# Replacing side chains in an antibody Fv against bacterial asparaginase

Our target is a bacterial asparaginase: MRRIILITTGGTIEKTYDESTGELANRHSIVRKMLGRLRLEDTEVSILELMHKDSLLLTPFDRAKVVDVVRTFGAEDTAGETTGIVVLHGTDTLHETGELLFSSIPSPQLPIVLTGALRPYEMKKSDALQNLTEAIFAAGLLSPGVYCVAHGRVLPFPGVVKDRARGTFVRS

Our starting Fv, numbered sequentially along each chain, is: VH: QVQLQESGPELVKPGASVKISCKASGYTKTLAYSSWVKQSNGKSLEWIGIIMPRSGPTNYNQKFKGKATLTVDQASSTAYMQLNSLTSEDSAVYYCVRDSLSEKFKEYWGQGTTLTVSS VL: DIVLTQSPSSIYASLGERVTLTCKASQDINFFINWFQQKPGKSPKTLIYRAENLFDGVPSRFSGGGSGQDYSLTISSLEFEDIGIYYCLQDEQVPPTFGGGTRLEIK

Backbone model:
Amino acid sequence: MRRIILITTGGTIEKTYDESTGELANRHSIVRKMLGRLRLEDTEVSILELMHKDSLLLTPFDRAKVVDVVRTFGAEDTAGETTGIVVLHGTDTLHETGELLFSSIPSPQLPIVLTGALRPYEMKKSDALQNLTEAIFAAGLLSPGVYCVAHGRVLPFPGVVKDRARGTFVRS
Amino acid sequence: QVQLQESGPELVKPGASVKISCKASGYTKTLAYSSWVKQSNGKSLEWIGIIMPRSGPTNYNQKFKGKATLTVDQASSTAYMQLNSLTSEDSAVYYCVRDSLSEKFKEYWGQGTTLTVSS
Amino acid sequence: DIVLTQSPSSIYASLGERVTLTCKASQDINFFINWFQQKPGKSPKTLIYRAENLFDGVPSRFSGGGSGQDYSLTISSLEFEDIGIYYCLQDEQVPPTFGGGTRLEIK
Repeated sequence: MRRIILITTGGTIEKTYDESTGELANRHSIVRKMLGRLRLEDTEVSILELMHKDSLLLTPFDRAKVVDVVRTFGAEDTAGETTGIVVLHGTDTLHETGELLFSSIPSPQLPIVLTGALRPYEMKKSDALQNLTEAIFAAGLLSPGVYCVAHGRVLPFPGVVKDRARGTFVRS
Repeated sequence: QVQLQESGPELVKPGASVKISCKASGYTKTLAYSSWVKQSNGKSLEWIGIIMPRSGPTNYNQKFKGKATLTVDQASSTAYMQLNSLTSEDSAVYYCVRDSLSEKFKEYWGQGTTLTVSS
Repeated sequence: DIVLTQSPSSIYASLGERVTLTCKASQDINFFINWFQQKPGKSPKTLIYRAENLFDGVPSRFSGGGSGQDYSLTISSLEFEDIGIYYCLQDEQVPPTFGGGTRLEIK
């Protein structure tokens, strides 16, 4: 049984189209809807809704919250039940949080995977479901470390940046 | 099955400092954030600040910067709040609050510490 | 700071009655709202987190709802043990802020 902690912070991957007036409840979260579309054998995903912010508005304290939660679930503790951790994050400053995780957790005991999306799930040609699926799969298989997983690639930190011209992540 | 035990009531003179403790017991492995709340006149509630037990950063309500200092001893599962330069306006009940991340941010509250600053 | 306005300030209600408390935020708080109960002389006890999720051990007669800026707590059938003051708390934005409370009493 793989046990994945899915930490949500906001960003386009979590956005939903408002089709109904004022009746949207958190039980209709787009992340839960995307997970419902997936067939995940021998995998348990626990969602932890940490914050809901545009990544450009994240403060250093907000990023420290992510580090603290990741540590709490045993990123440095081999006796933990967690197989891997996925952090959903806005793409614009994802690399800042990734670099902080890398520098703050020098000997991780599990894979820590960040991902986001350029287009919300409900948009045509969205990358949201793809990136979520890839991140969950990678978090169950990768060796311990900090990674960005998106658009069919696994990019280890340090040195991951967003290439805005290509609309994807690269190593610098 | 987490319990938070605060230190007992304090009666102090104006200008003094006090350090209130909050010890967690039970299943404490996934306790995160240590927060503190002031309750004045048995009703008015104000968030003082938060400290992260593993990484150490603090964030304070601007109103309490310079008044409160938060620390944590992770090994003993004990959080501390020091209040400085006490005045009668600091007389209140102070609660510690801890979130259990394995219980989806279930908030555990201490029993409260009554602080009385004598005139 | 985000201001939470609770209404009404007091409720007198009969046993078995349905009671609804409201909490209005000065801006969108995106379901980051908790509800807690405080009985006289006691520490607060959380009832609901993330707008609608009941904590373990909270009776099913309690429910939460709302979205955006407007949230509510409902007690479907009032019981004698429900007497106390009810507070909402937002933690969407620093500093977290509290509503002024709603006092619930039996007529």

Every structure and binding change here is predicted by a computational model, and none is measured.

## VH M52→L

We begin with VH M52→L. Of the two, the starting Fv and this variant, the better predicted binder is the variant, by a wide margin.

In CDR-H2, methionine and leucine both rest against target F61, A64, K65 and D68. Leucine is less flexible, so it may fit this helical surface at a lower cost. Hydrogen bonds also appear elsewhere, from VH S55 to target D68 and from VH K104 to the backbone of target I47. This design becomes the template, the best so far, on which we build.

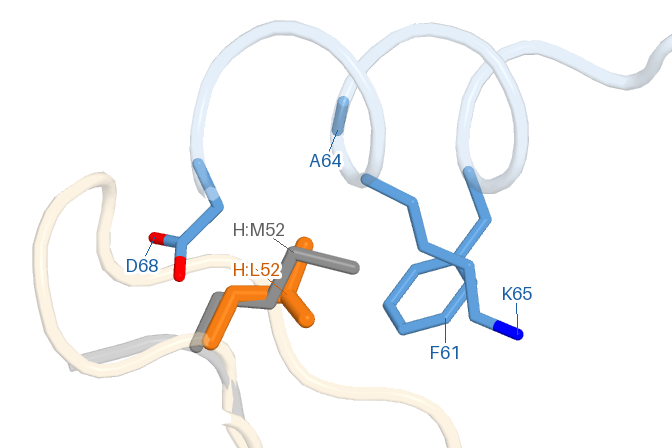
VH M52→L beside target F61, A64, K65 and D68, with the old side chain gray, the new one orange and target residues blue. Here and below, any dashes link polar atoms that lie close in one sampled model; the text goes by what most predictions agree on, which may be fewer bonds.

## VL E92→Q

Computationally, the design carrying VL E92→Q binds comparably to the template.

This CDR-L3 glutamate only grazes target H52 and K53. Glutamine, whose amide can donate a hydrogen bond, makes one to the backbone of target H52. Meanwhile VH K104 loses its bond to target I47, so perhaps the changes cancel. We keep the glutamate.

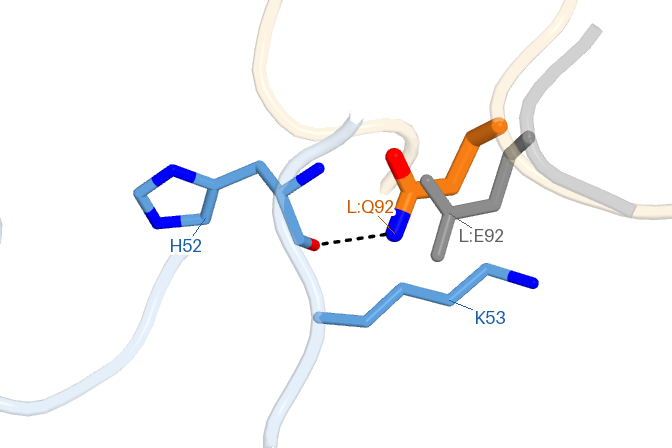
VL E92→Q beside target H52 and K53.

## VH L101→Y

All told, the VH L101→Y design is predicted to bind more weakly than the template.

This CDR-H3 leucine sits against target V69, T72 and F73. Tyrosine keeps those neighbors, reaches target L48 and L50, and hydrogen-bonds to target D68, which also gains a salt bridge with VH R54. But farther along CDR-H3, VH K104 loses its bond to target I47, and VH F105 leaves target L48. The larger ring may win its contacts at the loop's expense. The template stands.

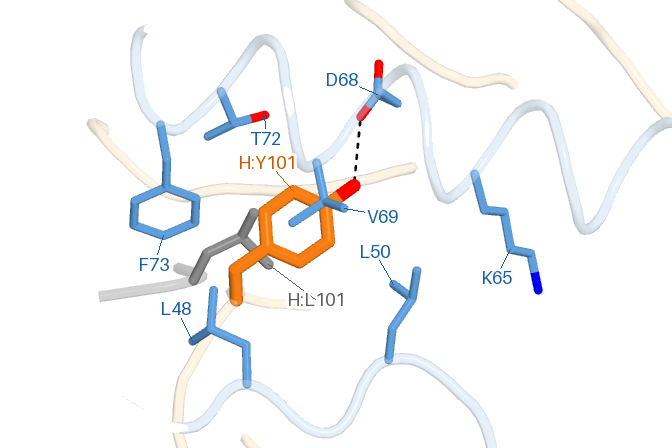
VH L101→Y among target L48, L50, D68, V69, T72 and F73.

## VH L101→I

My expectation from the model is that VH L101→I leaves binding about unchanged.

Isoleucine has the size and hydrophobic character of leucine, with its branch closer to the backbone. It covers target V69, T72 and F73 as before and adds target L48, while VH Y33 gains a hydrogen bond to the backbone of target K65. These extras bring no clear benefit, and the template stays as it is.

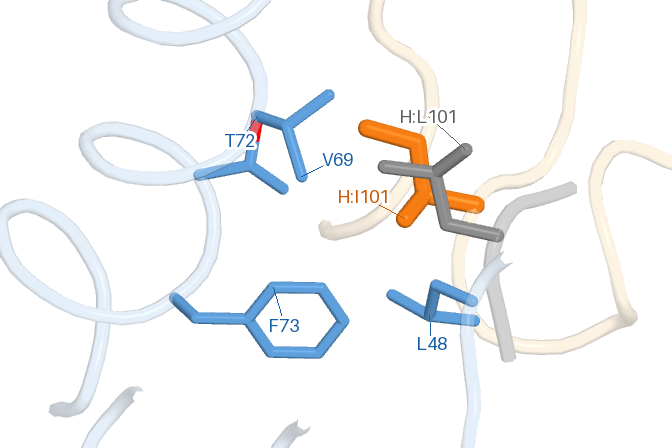
VH L101→I with target L48, V69, T72 and F73.

## VH L31→Y/VH L101→F/VL R50→L

Carrying VH L31→Y/VH L101→F/VL R50→L, the Fv forms a modelled interaction far weaker than the template's.

At VH 31, in CDR-H1, tyrosine merely brushes target T72, as leucine does. Phenylalanine at VH 101 abandons target V69, T72 and F73 for target L50. In CDR-L2, arginine's hydrogen bond to the backbone of target E49 disappears, and leucine finds no lasting partner. The Fv shifts, and VH R54 loses its backbone bonds to target D68 and R71. A ring at VH 101 may again be too bulky, but we cannot separate the replacements, and none is kept.

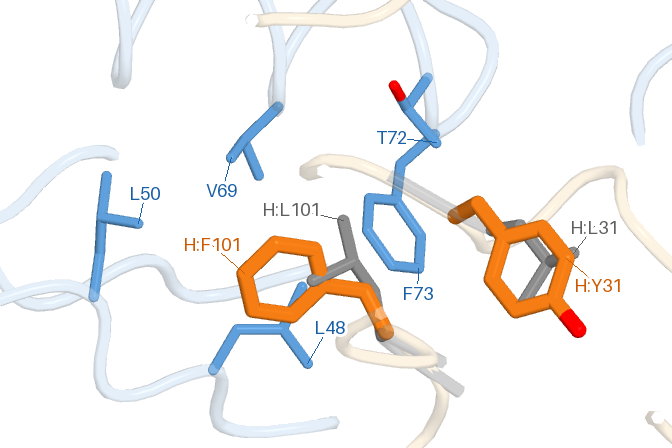
VH L31→Y/VH L101→F with target L48, L50, V69, T72 and F73.

## VH L31→F/VH S55→T/VL F32→L

Now we assess VH L31→F/VH S55→T/VL F32→L, and its predicted binding is weaker than the template's.

Phenylalanine at VH 31 still hardly reaches target T72. Threonine at VH 55, in CDR-H2, preserves serine's hydrogen bonds to target D68 and adds packing against target V67 and D68. In CDR-L1, however, VL F32 lies across target L50, M51 and H52, whereas leucine only skims that histidine, and the Fv moves on the target. Losing the broad aromatic face is a plausible cause, though it is not tested alone. We return to the template.

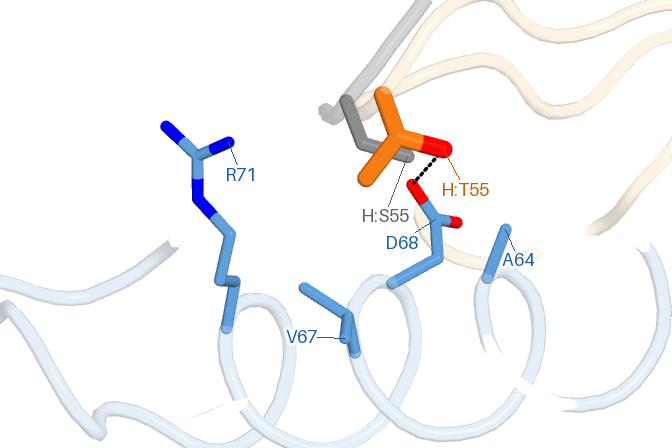
VH S55→T near target A64, V67, D68 and R71.

## VH R54→L/VH P57→T/VH L101→I

Between the template and the VH R54→L/VH P57→T/VH L101→I design, the better computed binder is the new design.

In CDR-H2, leucine at VH 54 retains the backbone bond to target D68 and the packing against target R71, giving up arginine's hydrogen bonds to target R71 and T72. Removing a positive charge beside target R71 may help. Threonine at VH 57 touches target F61 and A64, just as proline does, and isoleucine at VH 101 holds target V69 and T72. Elsewhere, VH L31 settles against target T72, and VH Y33 bonds to the backbone of target K65.

The isoleucine alone makes little difference, which points toward CDR-H2 or the combination. All three replacements enter the new template.

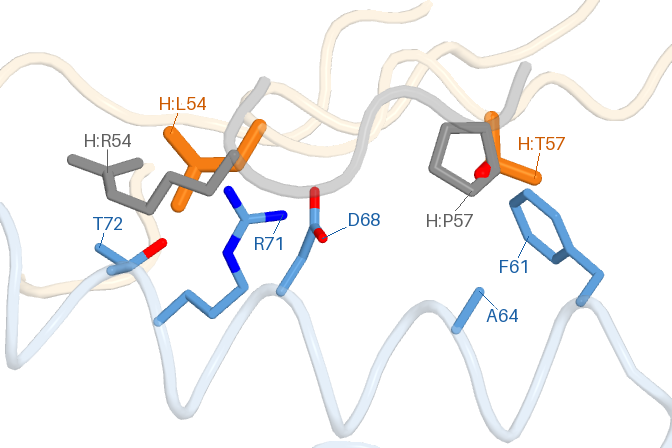
VH R54→L/VH P57→T with target F61, A64, D68, R71 and T72.

## VH S102→I

In the computation, the design carrying VH S102→I binds less well than the template.

This CDR-H3 serine hydrogen-bonds to target E76. Isoleucine has no hydroxyl to offer the carboxylate and makes only glancing contact with target F73. VH L31 also slips off target T72, and VL F32 off target L50. The serine may help position the binder, and we keep it.

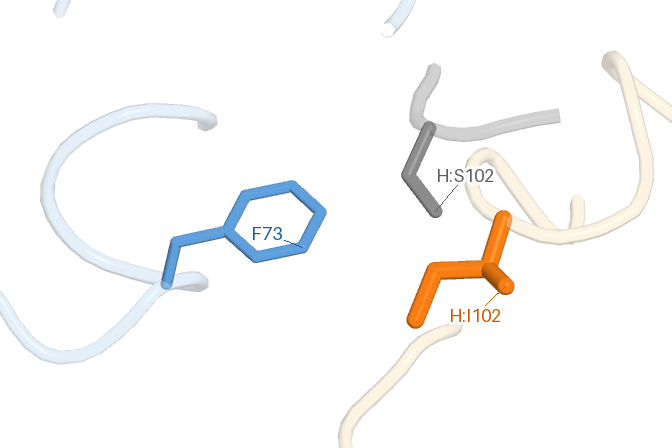
VH S102→I near target F73, with the old binder overlaid on the new pose.

## VH S102→F/VL F31→D/VL Q93→D

Taken as a whole, VH S102→F/VL F31→D/VL Q93→D is predicted to bind far more weakly than the template.

Phenylalanine at VH 102 trades the bond to target E76 for packing against target T72 and F73. At VL 31, in CDR-L1, packing against target R27 becomes a salt bridge. VL 93, in CDR-L3, has no persistent contact either way. VL R50 gains a salt bridge to target E49, but VH Y33 and VH F105 lose hold of target L50 and L48, respectively. The new charge pairs apparently cannot offset the losses, and nothing carries forward.

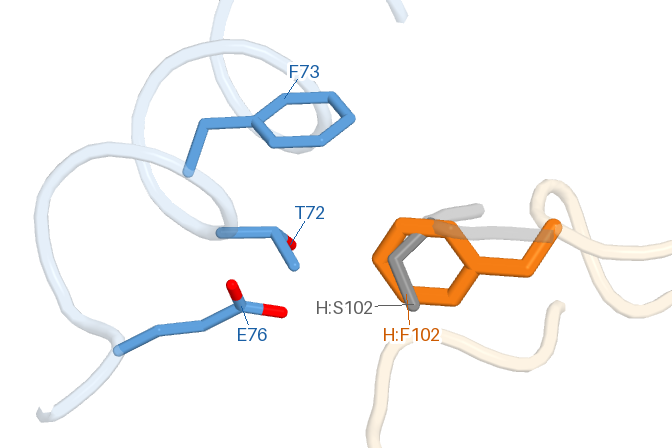
VH S102→F beside target T72, F73 and E76.

## VH F105→W

The prediction is that VH F105→W greatly weakens binding.

This CDR-H3 phenylalanine lies along target L48, E49 and L50, where a strand runs into a loop. Tryptophan still meets both leucines, reaches target K65 and hydrogen-bonds to the backbone of target E49. However, VH Y33 loses contact with target L50. The larger ring may crowd a shared surface, although the contacts alone do not explain so large a drop. Phenylalanine stays.

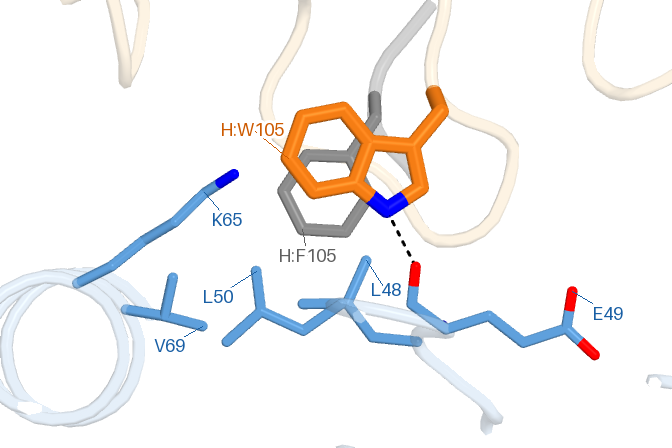
VH F105→W among target L48, E49, L50, K65 and V69.

## VH L52→I/VH S102→N/VL F31→L

With VH L52→I/VH S102→N/VL F31→L, the modelled interaction is much weaker than the template's.

Isoleucine at VH 52 keeps leucine's neighbors, yet nearby VH S55 loses its bonds to target D68. Asparagine at VH 102, though polar, misses target E76 and only grazes target L48 and F73. Leucine at VL 31 lets go of target R27. Several loops lose contacts together, so we cannot blame one replacement. The template is unchanged.

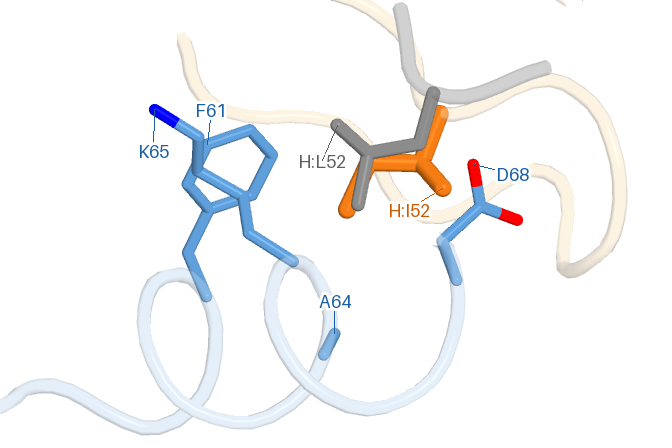
VH L52→I against target F61, A64, K65 and D68.

## VH K104→P

Next we consider VH K104→P, whose computed binding is on par with the template's.

Lysine and proline both touch target L48 from CDR-H3, suggesting that this contact needs only a hydrocarbon surface. Other contacts trade off: VH S102 gains packing against target F73, for example, while VH Y33 loses it against target L50. We retain lysine.

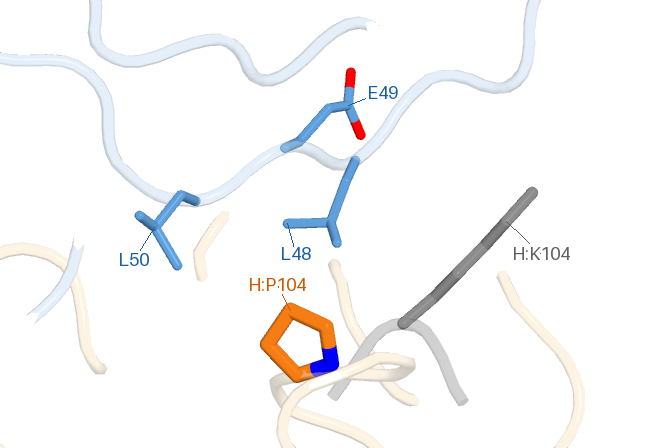
VH K104→P near target L48, E49 and L50, with the old binder overlaid on the new pose.

## VH L31→E

Of the template and the VH L31→E design, neither is predicted to be the better binder.

In this template, the CDR-H1 leucine rests against target T72 and E76, with a backbone hydrogen bond to the latter. Glutamate keeps only a faint touch on target T72, while VL F31 picks up target H28. The leucine's contacts seem dispensable, but with nothing gained overall, it stays.

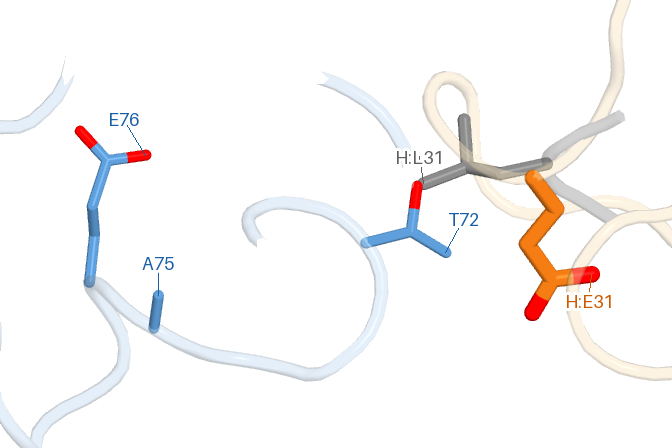
VH L31→E beside target T72, A75 and E76.

## VH Y33→F

Computationally, the design carrying VH Y33→F binds more strongly than the template.

This CDR-H1 tyrosine lies against target L50 and K65 and hydrogen-bonds to the lysine's backbone. Phenylalanine gives up that bond, keeps the packing and adds target V69, while VH I101 gains target F73. Probably this largely nonpolar spot suits a plain ring, with the hydrogen bond failing to repay the cost of taking a hydroxyl out of water. We keep the replacement.

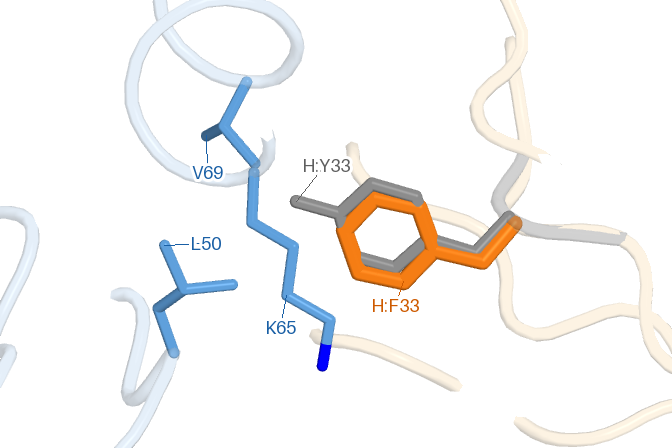
VH Y33→F with target L50, K65 and V69.

## VH Y33→F/VH M52→L/VH R54→L/VH P57→T/VH L101→I

Together, these replacements give our best design, predicted to bind far better than the starting Fv, with a confidently modelled interface.

Its sequence is: VH: QVQLQESGPELVKPGASVKISCKASGYTKTLAFSSWVKQSNGKSLEWIGIILPLSGTTNYNQKFKGKATLTVDQASSTAYMQLNSLTSEDSAVYYCVRDSISEKFKEYWGQGTTLTVSS VL: DIVLTQSPSSIYASLGERVTLTCKASQDINFFINWFQQKPGKSPKTLIYRAENLFDGVPSRFSGGGSGQDYSLTISSLEFEDIGIYYCLQDEQVPPTFGGGTRLEIK

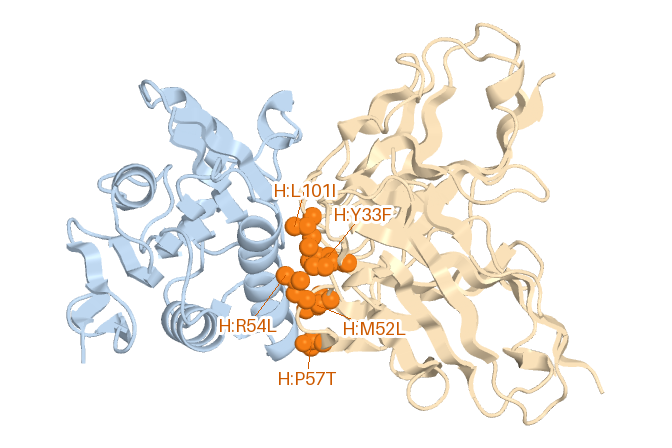
The whole final complex, with the target pale blue, the binder pale orange and side chains that differ from the start as orange spheres.

So what does this target want? Along its helix from F61 to E76, the predictions favor moderately sized hydrophobic side chains: phenylalanine at VH 33, leucine at VH 52, and leucine or isoleucine at VH 101. VH L54 and T57 are favored as part of a combination. Small hydroxyl-bearing residues supply the polar contacts, VH S55 to target D68 and VH S102 to target E76. Across target L48 to H52, the predictions favor keeping phenylalanine at VH 105 and, less certainly, at VL 32.

They argue against aromatic rings at VH 101, tryptophan at VH 105 and larger residues at VH 102. On this surface, they tend to favor a side chain that fits without disturbing its neighbors over one that simply adds a hydrogen bond or salt bridge.